The target was the quinol monooxygenase YgiN from Bacteroidota, or possibly one domain of it: MNTPLYVFAKFHCQADKVKEMKALLQEFITETLANEEGCITYTYLQSTEDETLFTSLEIWQNSEVEAAHWEMEHMKRLLAKLPEVADGDAEITKYTRA

The starting binder was a nanobody of 126 residues: QVQLVESGGGLVQAGDSLRLSCAASGRTSSIEEMAWFRQAPGKEREFVAAIIWPADYTYYADSVRGRFTISKDNAKNTVNLRMNSLKSEDTAIYYCAASGKINLNYGSDSGAYQYWGQGTQVTVSS

Predicted complex (target, then binder):
């Protein structure tokens, strides 16, 4: 099915790792946009009220390409770096257009 | 509500292999991560392995890395734990667990998991 999927992943970084998290998230952005043709939008946003709080803002052509995203080589490499800077859980929410 | 049912436990000899399965039912679309924990008599429950459900990203406790493999079967909402080169220290009740969140530190905290099975016994004789 070719229904665009909107995805938000909300998470925190360690209090003293904000710069490092932003650098790592830039690698996620760069690699995803370079290697995944089904990715319409892929970026990360930082809370204006809590500098350690972030969300992804993702738009995928459909749910199948979003599922494939998790299996990409760059994702496996970059996910392995997350424990160095992340703090706690990611809450994933998914939407289609209303 | 998510229900988890483990199977595949038993009595084996050191060096043997064993495959555990965990079948998930109910509102399984809310699951983002599944894990195996184990508890030996008189000890605290400890983390064994986890898988991020949307993908095949897996992580393991150091004590089992290289010997155990966690995998998923999306068609059956099932997670498997293949345990190779079993040791007597692996004797425990093995519990399947699930969470609606992904642990970004790939941690071993059982408190992060909302759903639990009743466990399956694995006994490794020397």
């Amino acid at each position: 099915m070719n229904t665009p999927l909107y995805v938000f992943a909300k998470f925190h970084c360690q209090a003293d790792k904000v710069k490092e998290m932003k650098a790592l998230l830039q690698e996620f952005i760069t690699e995803t946009l370079a290697n995944e043709e089904g990715c319409i939008t892929y970026t990360y946003l930082q809370s204006t009220e809590d500098e350690t709080l972030f969300t992804s803002l993702e738009i995928w052509q459909n749910s199948e390409v979003e599922a494939a995203h998790w299996e990409m080589e760059h994702m496996k490499r970059l996910l392995a770096k997350l424990p160095e800077v992340a703090d706690g859980d990611a809450e994933i929410t998914k939407y289609t257009r209303a | 509500q998510v229900q988890l049912v483990e199977s595949g436990g038993g009595l084996v000899q050191a060096g043997d292999s064993l495959r555990l399965s965990c079948a998930a039912s109910g509102r399984t679309s809310s699951i983002e991560e599944m894990a195996w924990f184990r508890q030996a008599p008189g000890k605290e429950r400890e983390f064994v392995a986890a898988i991020i459900w949307p993908a095949d990203y897996t992580y393991y406790a150091d004590s089992v890395r290289g010997r155990f493999t966690i995998s998923k079967d999306n068609a059956k909402n099932t997670v498997n734990l293949r345990m190779n080169s079993l040791k007597s220290e692996d004797t425990a009740i093995y519990y399947c667990a699930a969470s609606g969140k992904i642990n970004l530190n790939y941690g071993s905290d059982s408190g992060a998991y909302q759903y639990w099975g009743q466990g399956t016994q694995v006994t490794v004789s020397s």

The site spanned a helical surface of the target (Trp70, Lys76, Leu79, Pro83), a loop (Ala86 to Gly88) and strand residues (Phe11, Asp89 to Ile92). The nanobody's CDR3 ran along the loop and strand, CDR2 faced the helical surface, and CDR1 reached target Ile92. Residues are numbered sequentially along each chain, not by an antibody scheme.

All structures and outcomes here were computed predictions, and none was measured in an assay. Each mutant carried replacements in the binder and was compared with the incumbent, the best design up to that point.

## Mutant 1: Asn105Met

Asn105, in CDR3, hydrogen-bonded to the backbone of target Pro83, Ala86 and Gly88. Methionine brought a predicted loss, and the complex could not be modelled with confidence. Its side chain lacks an amide, so it probably left those backbone groups without a partner.

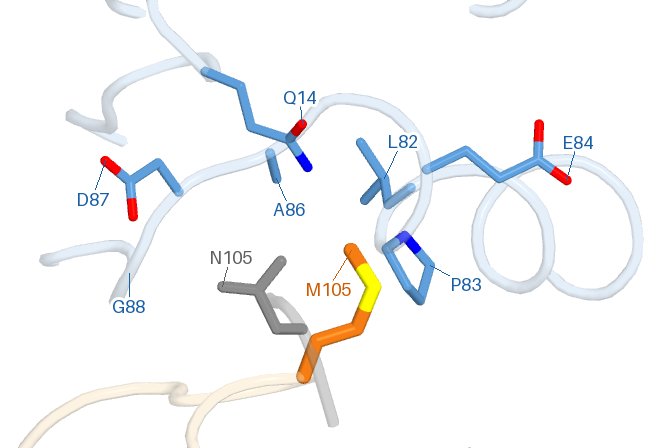
Asn105Met laid onto the earlier pose near target Pro83, Ala86 and Gly88, with the old side chain gray, the new one orange and the target's residues blue. Only one of the repeated predictions is pictured each time, with dashes for its possible hydrogen bonds; the description keeps to bonds found in a majority of the models.

## Mutant 2: Tyr106His

Tyr106, also in CDR3, lay against target Leu79 and Pro83 and hydrogen-bonded to the Leu79 backbone. The result was a predicted loss, with no dependable binding mode. Histidine is shorter and more polar, and may have covered this nonpolar patch poorly.

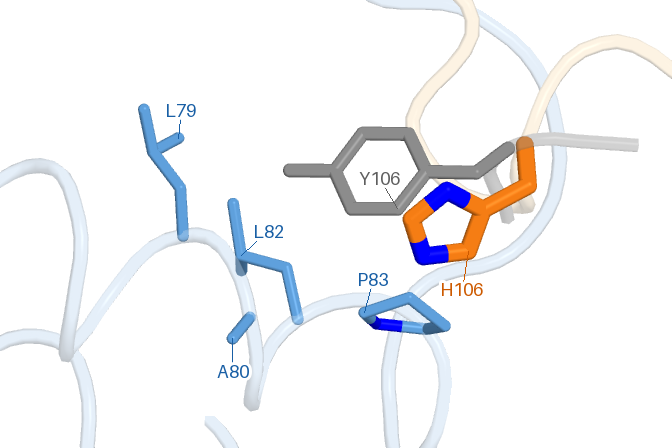
Tyr106His beside target Leu79 and Pro83.

## Mutant 3: Tyr106Val

Valine was tried at the same contact with target Leu79 and Pro83. It too gave a predicted loss and an uncertain placement. Nonpolar character alone was apparently insufficient, since valine has neither tyrosine's reach nor its hydroxyl.

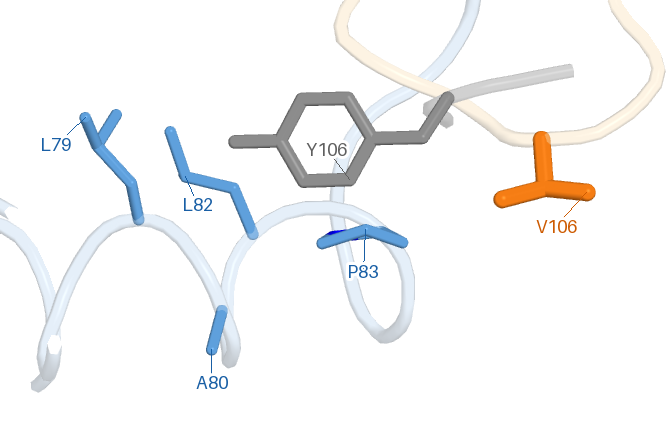
Tyr106Val near target Leu79, Leu82 and Pro83.

## Mutant 4: Glu32Thr

Glu32, in CDR1, rested against target Ile92. A predicted loss followed, and the nanobody could not be reliably positioned. Threonine may have been too short to preserve the contact.

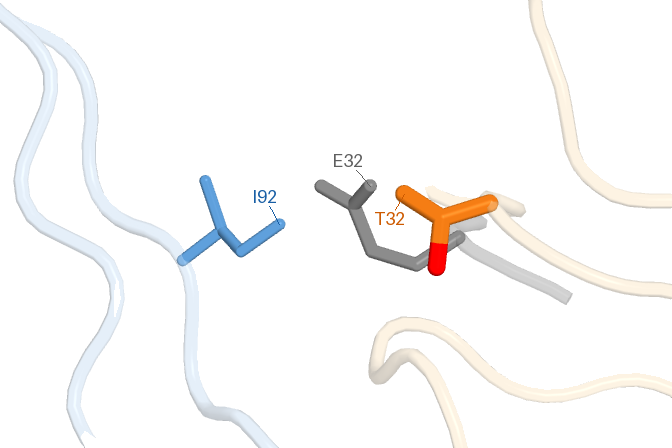
Glu32Thr next to target Ile92.

## Mutant 5: Ile102Phe/Asn105Thr

Ile102, in CDR3, touched target Trp70 and Ile92 and formed a backbone-to-backbone hydrogen bond with Ala90, while Asn105 bonded to the target's loop. The pair produced a predicted loss and no trustworthy structure. Phenylalanine may have crowded its neighbours, or threonine fallen short of the loop, but the effects could not be separated.

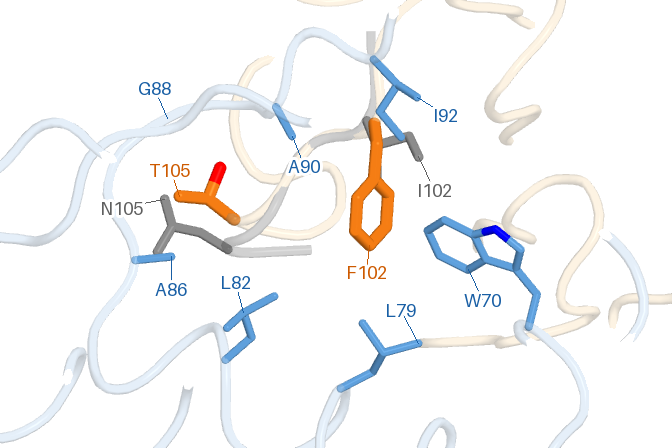
Ile102Phe/Asn105Thr with target Trp70, Ala86, Gly88, Ala90 and Ile92.

## Mutant 6: Leu104Phe

Leu104, in CDR3, nestled among target Phe11, Ala86 and Ala90, with its backbone hydrogen-bonded to that of Gly88. Phenylalanine led to a predicted loss and left the binding mode unresolved. Both residues are hydrophobic, so size or shape was the likely obstacle.

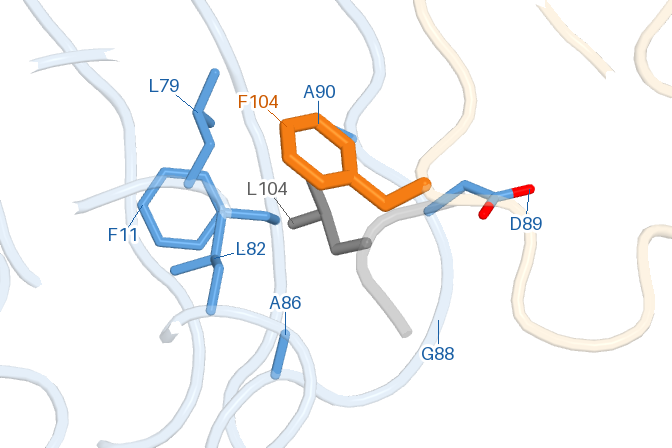
Leu104Phe among target Phe11, Ala86, Gly88 and Ala90.

## Mutant 7: Lys101Arg/Ser108Gly

In CDR3, Lys101 leaned on target Asp89, whereas Ser108 had no persistent contact with the target. This mutant gave a predicted gain and became the incumbent.

Arg101 formed a salt bridge with target Asp89 and also touched Glu91, while Gly108 still made no lasting contact. Arginine's broad, positively charged tip plausibly suited this acidic stretch, although glycine could have contributed by changing the loop's flexibility.

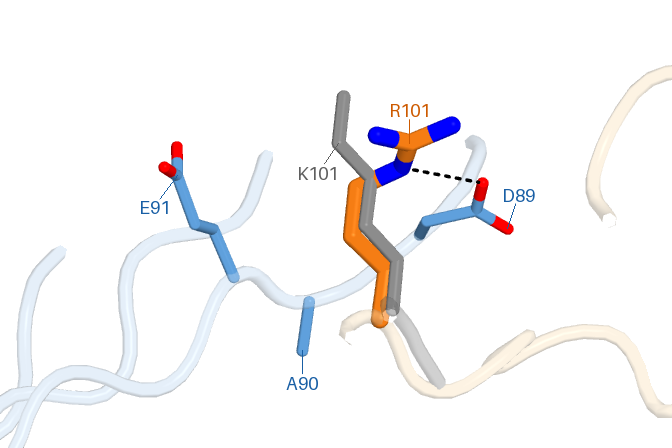
Lys101Arg beside target Asp89 and Glu91.

## Mutant 8: Pro54Leu

Pro54, in CDR2, sat against target Trp70. The predicted loss was large, and no convincing complex emerged. Proline both restrains a loop and offers a compact surface to an aromatic ring, and leucine may have sacrificed either advantage.

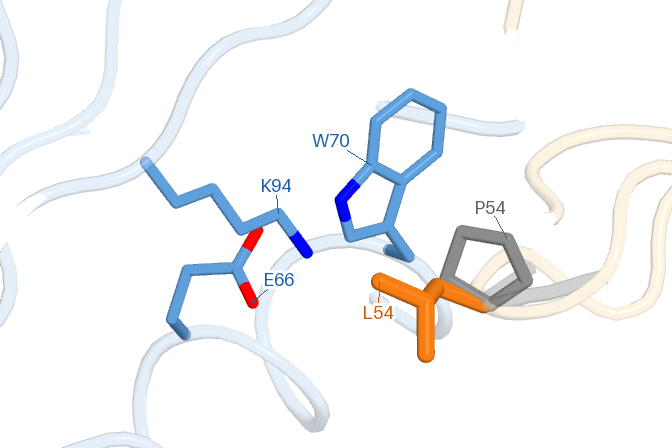
Pro54Leu laid onto the earlier pose near target Glu66, Trp70 and Lys94.

## Mutant 9: Ala112Ser

Ala112, in CDR3, only grazed target Asp89. Serine yielded a predicted gain and was carried forward. It hydrogen-bonded to Asp89, which suggests that a hydroxyl added with little extra bulk turned a marginal contact into a useful one.

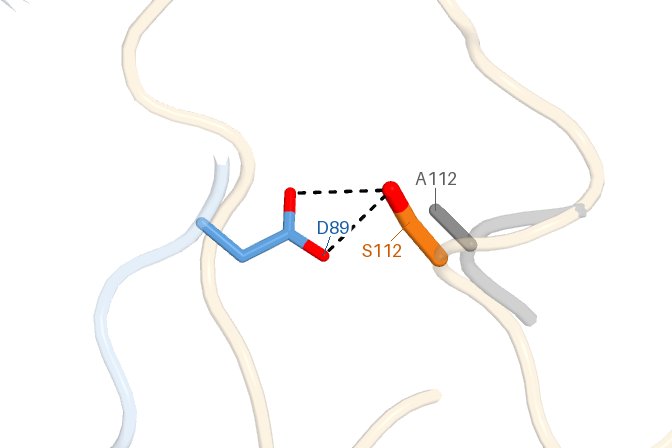
Ala112Ser next to target Asp89.

## Mutant 10: Arg101Gly/Ser112Gln

Both old residues engaged target Asp89, Arg101 through its salt bridge and Ser112 through its hydrogen bond. Changing them together caused a large predicted loss, with no reliable placement. Glycine removed the positive charge and glutamine may have been too long, though neither could be blamed alone.

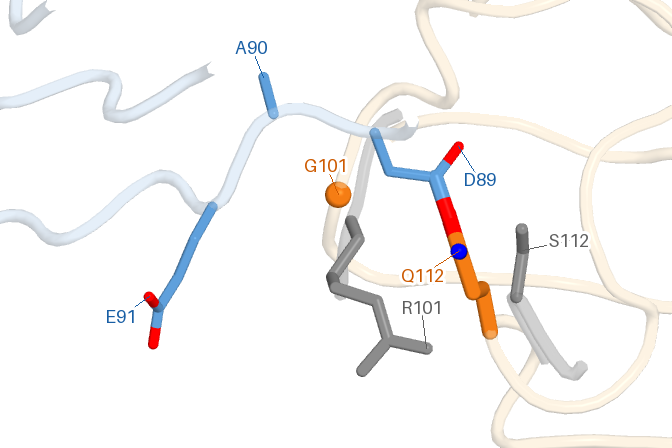
Arg101Gly/Ser112Gln near target Asp89 and Glu91.

## Mutant 11: Tyr57Arg/Ser112Ala

Tyr57, in CDR2, lay on target Leu79, and Ser112 bonded to target Asp89. The outcome was a large predicted loss.

Arg57 still touched Leu79 and added a hydrogen bond to its backbone, but binder Tyr106 lost both its packing and its hydrogen bond there. Ala112 again only brushed Asp89, while binder Leu104 gained contacts with target Leu82 and Asp89. Arginine may have displaced Tyr106, compounding the removal of a serine already found helpful.

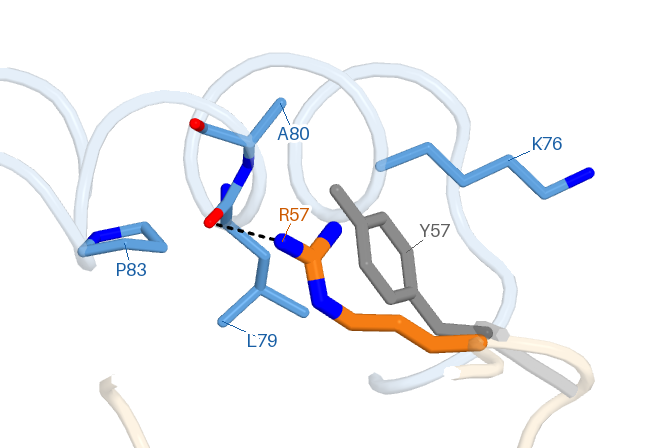
Tyr57Arg near target Lys76, Leu79 and Pro83.

## Mutant 12: Ile102Asn

Ile102 lay against target Trp70 and Ile92, its backbone paired with Ala90. Asparagine incurred a large predicted loss, and the complex became uncertain. Although similar in size, its polar amide was probably a poor match for these hydrophobic neighbours.

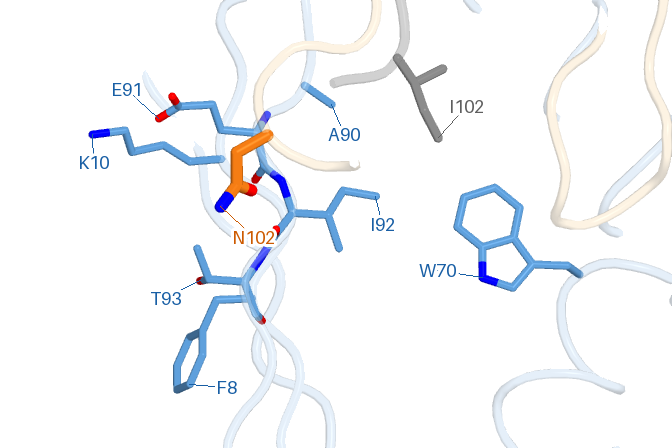
Ile102Asn laid onto the earlier pose near target Trp70, Ala90 and Ile92.

## Mutant 13: Arg101His

Arg101 held the salt bridge to target Asp89. With histidine there was a predicted loss. His101 touched Asp89 and Glu91 but formed no salt bridge. Because histidine is shorter and mostly uncharged at neutral pH, this single replacement supported a role for a long, positive side chain.

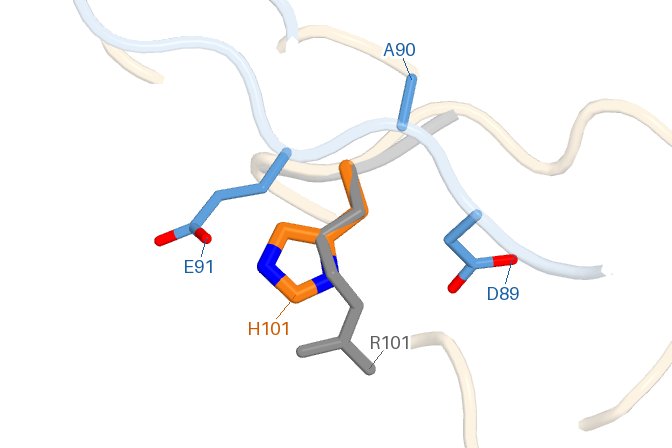
Arg101His beside target Asp89 and Glu91.

## Mutant 14: Ile102Val/Ser112Met

Ile102 spanned target Trp70 and Ile92, and Ser112 hydrogen-bonded to target Asp89. The combination registered a large predicted loss.

Val102 kept the Ile92 contact and the backbone bond to Ala90 but no longer reached Trp70. Met112 touched Asp89 without a hydrogen bond. Elsewhere, binder Asn105 lost its bond to target Gly88, while binder Ile52 and Leu104 gained contacts with target Trp70 and Asp89, respectively. Those additions apparently did not compensate, and either replacement could have been responsible.

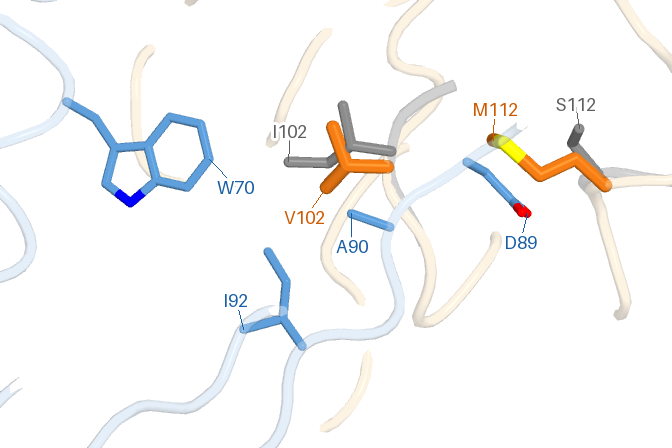
Ile102Val/Ser112Met with target Trp70, Asp89, Ala90 and Ile92.

## Mutant 15: Leu104Tyr

Leu104 still occupied its niche by target Phe11, Ala86 and Ala90. Tyrosine meant a large predicted loss and no credible binding mode. Together with the phenylalanine result, this suggested too little room for an aromatic ring, and a buried hydroxyl may have added to the cost.

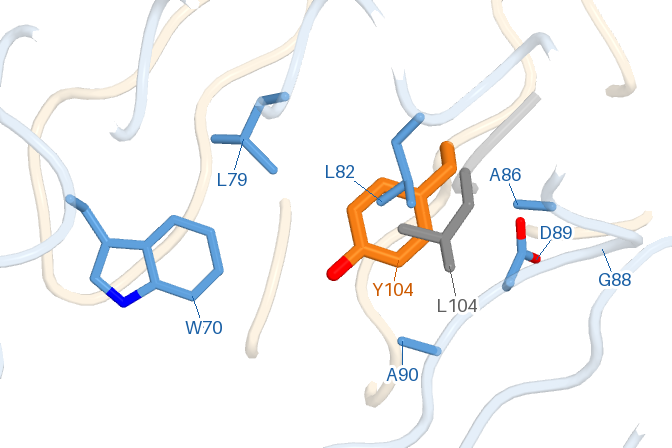
Leu104Tyr near target Ala86, Gly88 and Ala90.

## Mutant 16: Glu32Tyr

In the incumbent, Glu32 touched target Ile92 and also formed a salt bridge with target Lys94. Tyrosine delivered a large predicted gain, making this mutant the new incumbent.

Tyr32 lay against both Trp70 and Ile92 and hydrogen-bonded to Lys94. Covering more hydrophobic surface while keeping a polar link probably outweighed the lost salt bridge. The threonine tried earlier would have lacked the reach for this.

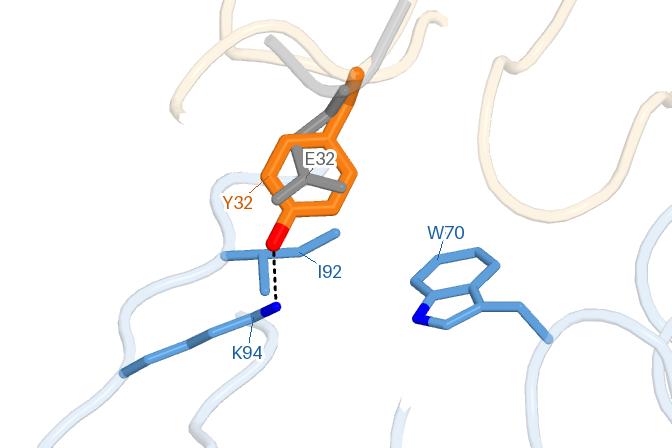
Glu32Tyr with target Trp70, Ile92 and Lys94.

## Mutant 17: Pro54Phe/Ile102Asp

Pro54 and Ile102 both touched target Trp70, and Ile102 also met Ile92 and the Ala90 backbone. A large predicted loss resulted, with no dependable structure. Phenylalanine may have disturbed CDR2, and aspartate would have put a charge against hydrophobic residues, but their shares were unknown.

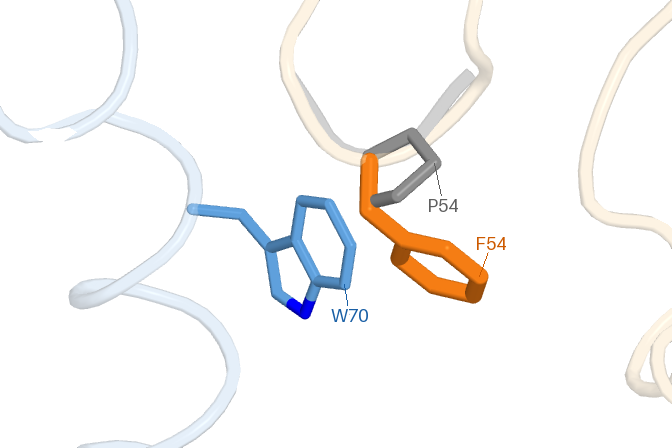
Pro54Phe beside target Trp70.

## The resulting design

The best design overall was mutant 16, carrying Glu32Tyr/Lys101Arg/Ser108Gly/Ala112Ser. It showed a large predicted gain over the start and a confidently modelled interface. In that model Arg101 touched target Asp89 and Glu91, but neither its salt bridge nor the Ser112 hydrogen bond was evident, so those details were less certain.

Its sequence was: QVQLVESGGGLVQAGDSLRLSCAASGRTSSIYEMAWFRQAPGKEREFVAAIIWPADYTYYADSVRGRFTISKDNAKNTVNLRMNSLKSEDTAIYYCAASGRINLNYGGDSGSYQYWGQGTQVTVSS

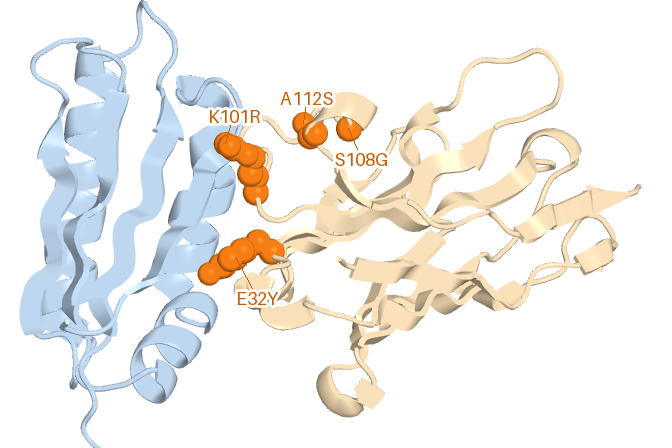
The final complex, with the target pale blue, the binder pale orange and the side chains that differ from the start as orange spheres.

## What this target wants

The predictions favored hydrophobic cover for target Trp70 and Ile92, supplied by tyrosine at binder position 32, isoleucine at 102 and, against Trp70, a compact proline at 54. Leucine at 104 suited the niche by target Phe11, while the backbones of 102 and 104 paired with target Ala90 and Gly88. Asparagine at 105 served the target's loop backbone, and tyrosines at 57 and 106 covered target Leu79. Near target Asp89, the preference was for arginine at 101 and a small hydroxyl at 112.

The predictions disfavored aromatic rings at 104, a polar residue at 102, smaller side chains at 32 or 106, and giving up Pro54, Asn105 or the positive charge at 101. They also argued against judging a new contact in isolation, since mutants that added some contacts while losing established ones fared worse.